The target was swarming motility protein SwrD from Oscillospiraceae.

Target sequence: MIELTQLNGAPFLLNCNLIETIENIPETKISLTTGKYYLVQEERKEIIRKIISYQRMIYKNMICIEGLRPQD

Starting nanobody, numbered sequentially along the chain: QVQLVESGGGSVQAGGSLRLSCAASGSSISNYYVGWYRQAPGKQRELVAAIAANGRTKYADFVKGRFTISRDNAKNTVYLQMNSLKPEDTAVYYCKALDESYHEYSSDDEYWGQGTQVTVSS

Predicted starting complex, target first:
């Protein structure tokens, strides 16, 4: 789940596994695999950063081998 | 439900100006995100400019400061002021509205006008 901001400024959580495409002209349009879409205030690069950050957190929590502290 | 009617199109010489109007009825436009789109023959419809309910604006790169989008909630109308028009701006111009009280949209939630022709001669 990543937190995004509606055009009116209200926050919401999105299941990023549902994202099919992200278009950034002129507003950021997130199209879902369900056929629905959102318009959000975040730019495409920021959304990608949030997805990567979320995936890194999941991956680090799944690794319980040597040296359990995160590598930042 | 909102109905949109575009007006203000016409023919002008290159370098001229036009002001397009997107008049709304059936609901107040004050809570709507409104975008202007254009479609030239044989080309895909492309976004030109958009204005959010809070007044924030966005423009396509090809506009390059020549167009200005604005809203007048008292008149329930969104405008596109087009200056320094070029022959490449020749297209049918459409307005689209999305109700910002929702945050998830499908094609059924999009309200479109009928379009207004803009022709720019060299």
């Amino acid at each position: 789940m990543i937190e995004l901001t509606q055009l009116n400024g209200a926050p919401f959580l999105l299941n990023c596994n549902l994202i099919e495409t992200i278009e950034n002209i002129p507003e950021t349009k997130i199209s879902l695999t369900t056929g629905k879409y959102y318009l959000v205030q975040e730019e495409r690069k920021e959304i990608i950063r949030k997805i990567i950050s979320y995936q890194r957190m999941i991956y680090k929590n799944m690794i319980c081998i040597e040296g359990l502290r995160p590598q930042d | 439900q909102v109905q949109l009617v575009e007006s203000g199109g016409g023919s002008v010489q290159a370098g001229g100006s036009l002001r397009l109007s997107c008049a709304a009825s059936g609901s107040s436009i004050s809570n709507y995100y409104v975008g202007w789109y254009r479609q030239a023959p044989g080309k895909q419809r492309e976004l030109v400019a958009a204005i959010a309910a809070n007044g924030r604006t966005k423009y396509a790169d090809f506009v390059k400061g020549r167009f200005t989008i604005s809203r007048d909630n008292a008149k329930n109308t969104v405008y596109l002021q087009m200056n320094s028009l070029k022959p490449e701006d020749t297209a049918v111009y459409y307005c689209k509205a999305l109700d910002e009280s929702y945050h998830e949209y499908s094609s059924d939630d999009e309200y479109w006008g009928q379009g207004t022709q803009v022709t720019v001669s060299s």

All structures and binding outcomes described here were predicted by a model, and none was measured.

The first step introduced K58R+E104M into the nanobody. K58 in CDR2 had contacted target P26 and E27 and formed a salt bridge with E43, while E104 in CDR3 lay against target K36 and hydrogen-bonded to Y38. Computed binding was essentially unchanged, and the starting sequence remained the working design. R58 kept the salt bridge and added a hydrogen bond to the P26 backbone. M104 kept the packing without the hydrogen bond, suggesting that this bond was dispensable.

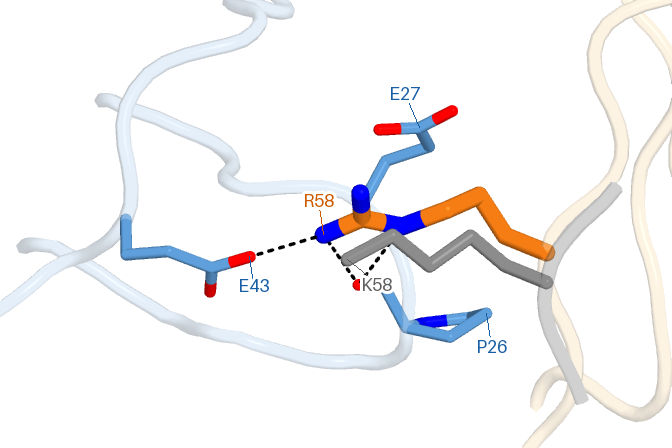
K58R near target P26, E27 and E43, with the old side chain gray, the new one orange and target residues blue. Each close-up shows one of several predicted models, with close polar atoms joined by dashes; the discussion ignores those that don't recur across predictions.

Next came N54G+L98E. N54 in CDR2 had grazed target L7, and L98 in CDR3 had rested on target Y37 and L39. The modelled interaction became much weaker, and the pair was dropped. No reliable pose emerged, but a carboxylate would plausibly be costly against those largely nonpolar side chains.

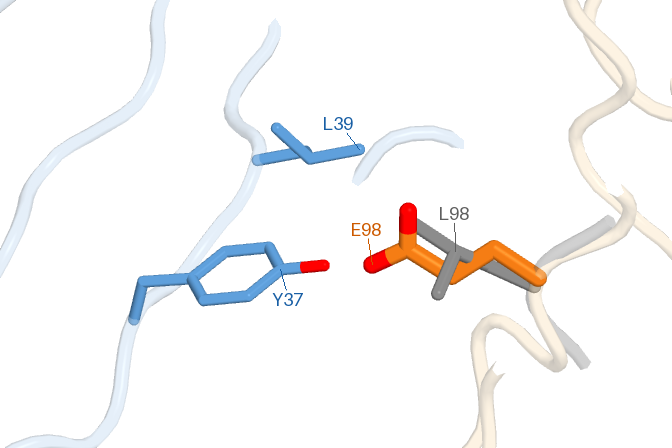
L98E overlaid on the earlier pose, beside target Y37 and L39.

Step 3 combined Y33M+N54L+E104W+Y105E. Besides the N54 and E104 contacts above, it involved Y33 in CDR1, which covered target L7, E27 and L39, and Y105, which lay on target Y37 and hydrogen-bonded to it backbone to backbone. The calculation strongly disfavored the set, which was discarded. The complex could not be placed reliably, though losing two interface aromatics may have mattered.

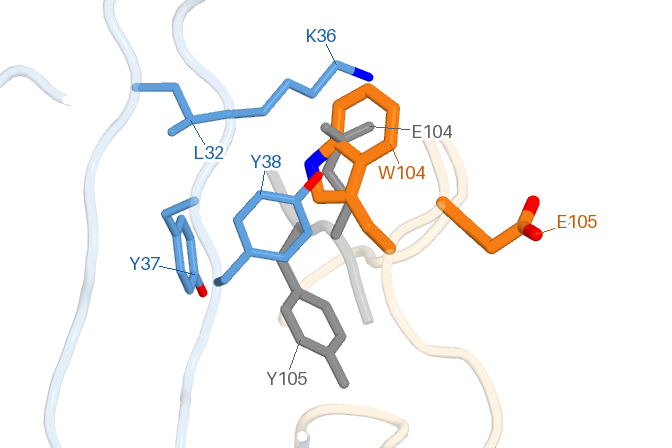
E104W+Y105E overlaid on the earlier pose, with target L32, K36, Y37 and Y38.

In R56N+L98I+E100Q+E104R, two peripheral residues changed along with L98 and E104: R56 had brushed target L7 and Q41, and E100 target L7 and N8. Computed binding went down, and the mutations were not kept. The pose was uncertain, although R104 might have been repelled by target K36.

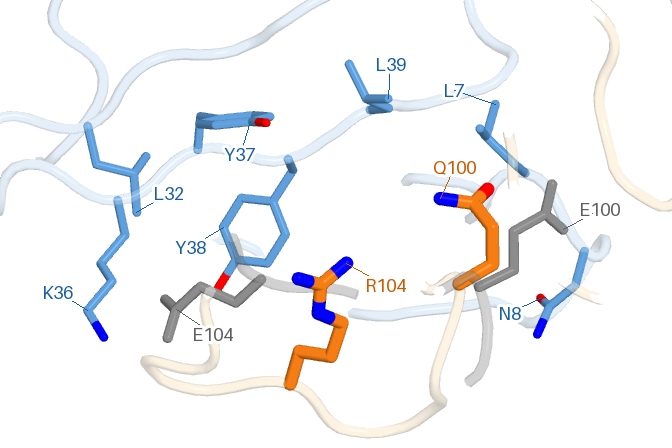
E104R+E100Q overlaid on the earlier pose, with target L7, N8 and K36 to L39.

Step 5 tested R56I+E100Q+S106N. Like the other two residues, S106 had made only light contact, in its case with target G35, K36 and Y37. By the model, the variant was less likely to bind, so it was set aside. It had no dependable pose, and the faint original contacts did not explain the decline.

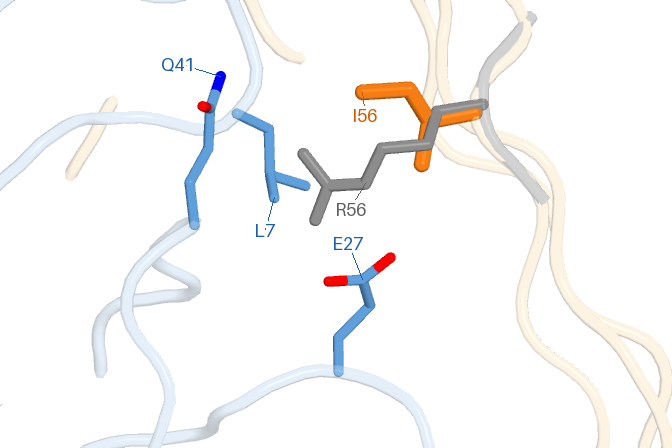
R56I overlaid on the earlier pose, near target L7, E27 and Q41.

Y59S+H103D+Y105E+S106Y followed. Y59 had skimmed target P26, H103 had leaned on target Q6 and Y38, and Y105 and S106 had bordered target Y37. The set was expected to reduce affinity greatly and was dropped. No trustworthy complex was obtained. As with step 3, acidic residues may have been poor partners for the target's tyrosines.

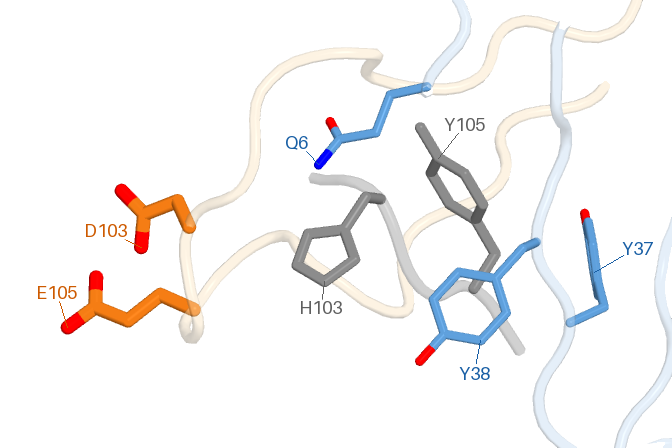
H103D+Y105E overlaid on the earlier pose, with target Q6, Y37 and Y38.

Step 7 paired E100D+E110Y. E100 sat loosely by target L7 and N8, whereas E110 in CDR3 both lay against target Y37 and hydrogen-bonded to it. The modelled interaction weakened, leaving the working design as it was. The pose was unresolved, but loss of the E110 hydrogen bond was a possible cause.

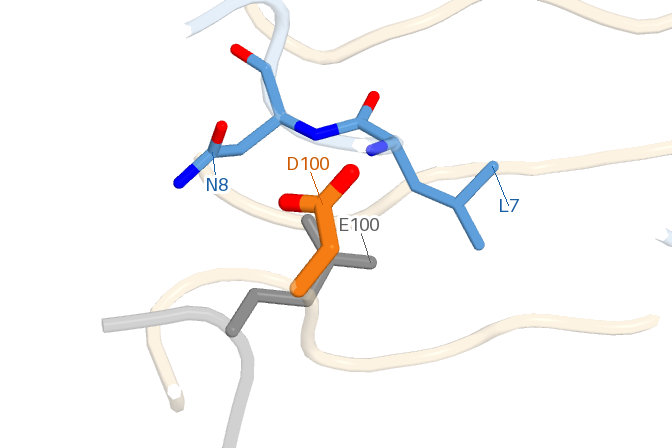
E100D near target L7 and N8.

L98I+Y105L altered two residues that rested on target Y37, with L98 also reaching target L39. Computed binding went up, and this variant became the working design. The pose shifted: I98 only grazed Y37, while L105 kept the backbone hydrogen bond and contacted both Y37 and L39. Nanobody Y33 traded target L7 and L39 for I25, K58 gained a hydrogen bond to the target N24 backbone, and E100 settled against target L7. Leucine at 105 may have fitted the nonpolar surface better, although neither mutation was tested alone.

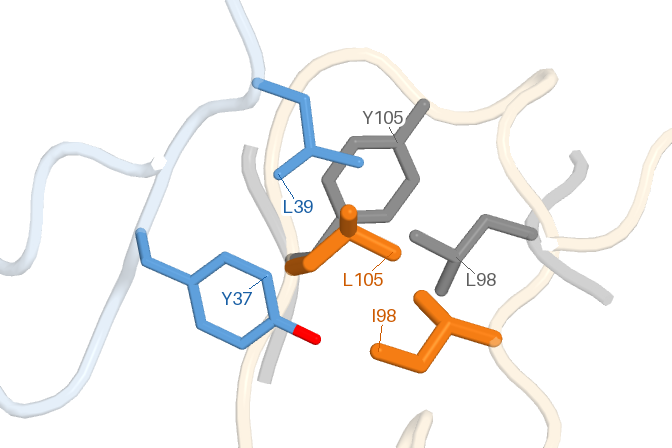
Y105L+L98I with target Y37 and L39.

Step 9 made T57V+E110S. T57 in CDR2 had been marginally in contact with target P26, and E110 still held its hydrogen bond to target Y37. The calculation disfavored the pair, which was not retained. The nanobody adopted a different pose in which neither new residue consistently touched the target. Serine was probably too short to replace glutamate at Y37.

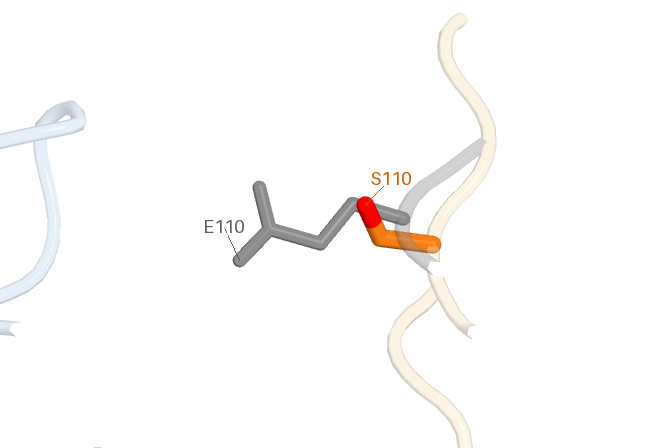
E110S, with the previous binder overlaid on the new pose.

A50P+H103L+E104Y+L105W was then applied. A50 in CDR2 had lightly touched target I25 and P26. In CDR3, H103 had contacted target Q6, F12 and Y38, E104 target K36 and Y38, and L105 target Y37 and L39. The set was expected to enhance affinity and was carried forward. In a shifted pose, L103 and Y104 kept the same partners, though the hydrogen bond to Y38 was lost. W105 preserved the backbone bond and spanned Y37, Y38 and L39. P50 grazed P26 and E27, and nanobody Y33 regained L7 and hydrogen-bonded to E27, while the other contacts gained in step 8 by Y33, K58 and E100 disappeared. Broader hydrophobic coverage of the target strand was a likely reason for the gain.

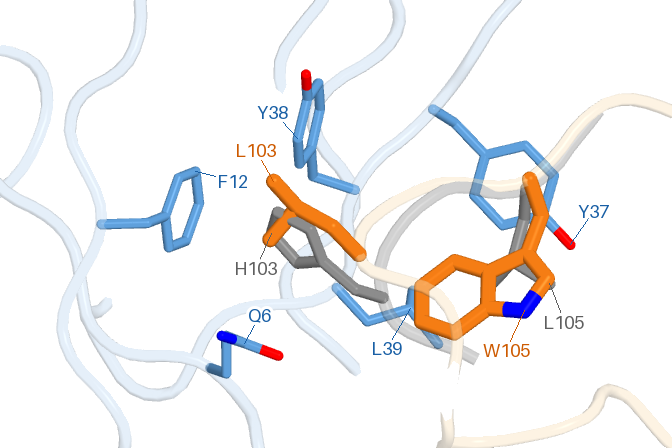
L105W+H103L with target Q6, F12, Y37, Y38 and L39.

Step 11 introduced Y33D+Y104R. Y33 had covered target L7 and L39 and hydrogen-bonded to E27, and Y104 had lain along target K36 and Y38. By the model, the variant was far less likely to bind, and it was rejected. No firm pose resulted. Each mutation would have put a like charge near a charged target residue, D33 by E27 and R104 by K36.

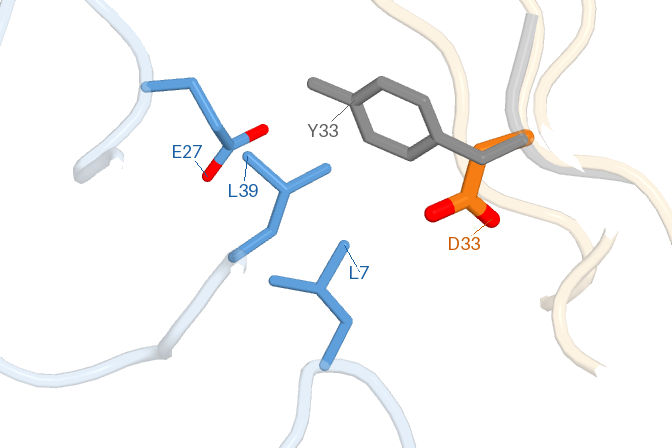
Y33D overlaid on the earlier pose, with target L7, E27 and L39.

Y33I+P50F changed the same tyrosine together with P50, which sat lightly against target P26 and E27. Computed binding fell sharply, and neither mutation was kept. F50 packed against target L7, P26 and E27, but I33 scarcely reached L7 and L39 and had no hydrogen bond to E27. Added bulk at 50 apparently could not substitute for an aromatic donor at 33, or was itself disruptive.

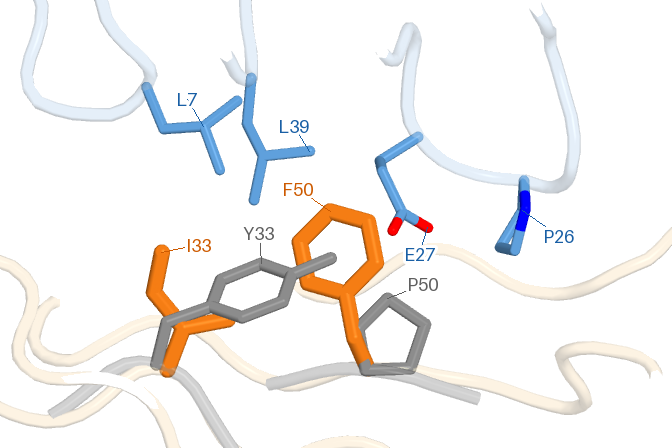
Y33I+P50F with target L7, P26, E27 and L39.

In step 13, Y59M+S106T+E110I affected light contacts with target P26 (Y59) and target G35 and Y37 (S106), plus the E110 hydrogen bond to Y37. The modelled interaction was much weaker, and the set was abandoned. The pose was again uncertain. Isoleucine could not accept that hydrogen bond, a plausible cost in light of steps 7 and 9.

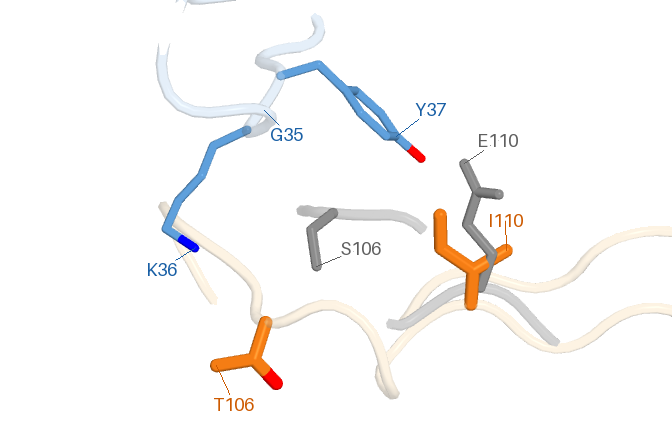
E110I+S106T overlaid on the earlier pose, with target G35, K36 and Y37.

L103H+W105Y restored two starting residues. L103 had contacted target Q6, F12 and Y38, and W105 had stretched across target Y37 to L39. The calculation strongly disfavored the reversion, so L103 and W105 stayed. No reliable complex formed in the model. Because the starting design had accommodated both old residues, their effect probably depended on the other mutations acquired since.

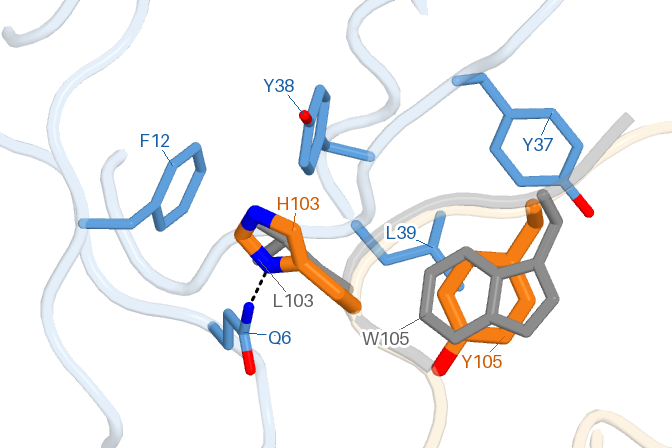
W105Y+L103H overlaid on the earlier pose, with target Q6, F12, Y37, Y38 and L39.

Step 15 comprised Y59D+E100N+Y104F+W105Y. Y59 had grazed target P26, E100 had no lasting contact, and Y104 and W105 together had covered target K36 to L39. A large reduction in affinity was expected, and the working design was unchanged. The pose was unresolved, but W105Y was shared with step 14, hinting that the larger ring mattered in this background.

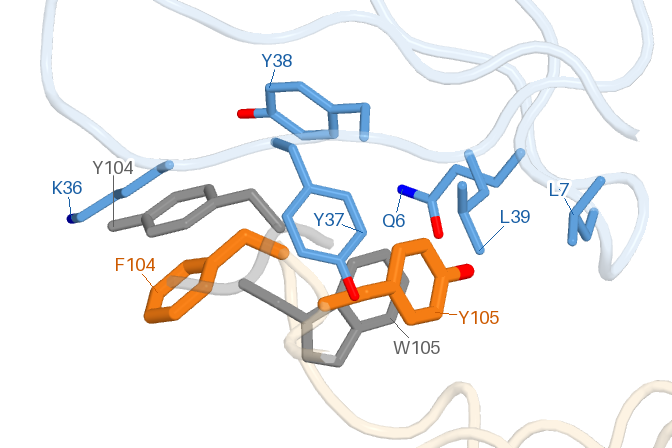
W105Y+Y104F overlaid on the earlier pose, with target Q6, L7 and K36 to L39.

Y33W+I98L+D109S came next. Y33 had contacted target L7, E27 and L39, I98 had only brushed target Y37 and L39, and D109 in CDR3 had no persistent partner. By the model, this variant was more likely to bind, and it became the working design. W33 retained the packing on L7 and L39 and the hydrogen bond to E27, L98 pressed more closely on Y37, and S109 stayed clear of the target. Fuller nonpolar packing may have helped, although the three contributions were not separated.

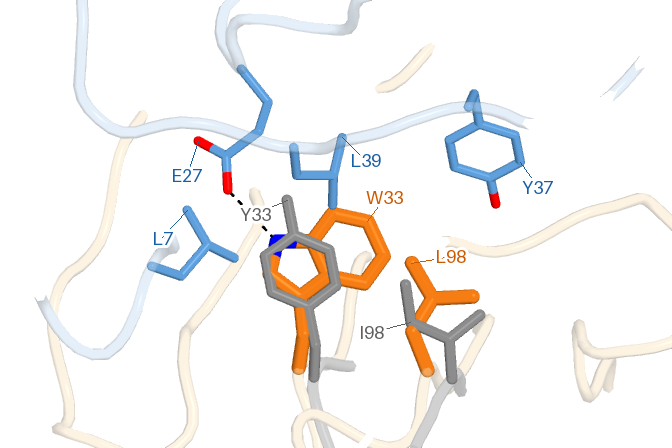
Y33W+I98L with target L7, E27, Y37 and L39.

This was the best design overall, strongly favored over the start by the calculation and modelled with a confident interface. Its net mutations were Y33W+A50P+H103L+E104Y+Y105W+D109S.

Final sequence: QVQLVESGGGSVQAGGSLRLSCAASGSSISNYWVGWYRQAPGKQRELVAPIAANGRTKYADFVKGRFTISRDNAKNTVYLQMNSLKPEDTAVYYCKALDESYLYWSSDSEYWGQGTQVTVSS

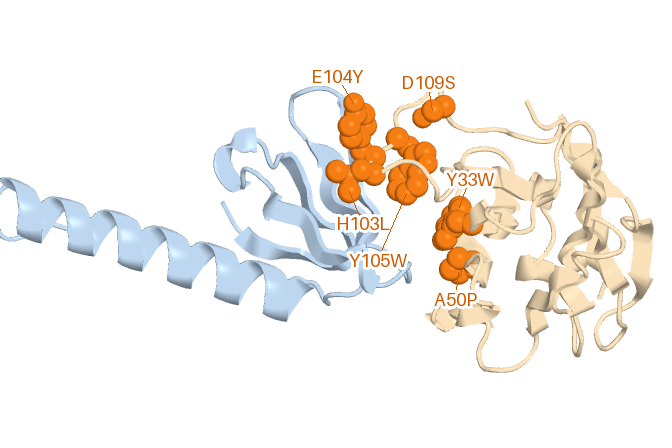
The final complex, with the target pale blue, the binder pale orange and side chains differing from the start as orange spheres.

The predictions favored a binder that covered the target's K36 to L39 strand with large, mostly nonpolar side chains: leucine at 103 against Q6, F12 and Y38, tyrosine at 104 along K36 and Y38, and tryptophan at 105 across Y37 to L39, with a backbone hydrogen bond to Y37. That target tyrosine also packed against nanobody L98 and hydrogen-bonded to K96 and E110. Position 33 was best served by an aromatic donor able to cover target L7 and L39 while bonding to E27. Basic residues at 56 and 58 suited target E27 and E43, and nanobody L47 and K58 rested on target P26. Although every mutation was tested in combination, the calculations argued against acidic residues at 33, 98, 103 or 105, arginine at 104, a nonaromatic residue at 33, replacing E110, and exchanging W105 for tyrosine once it was in place.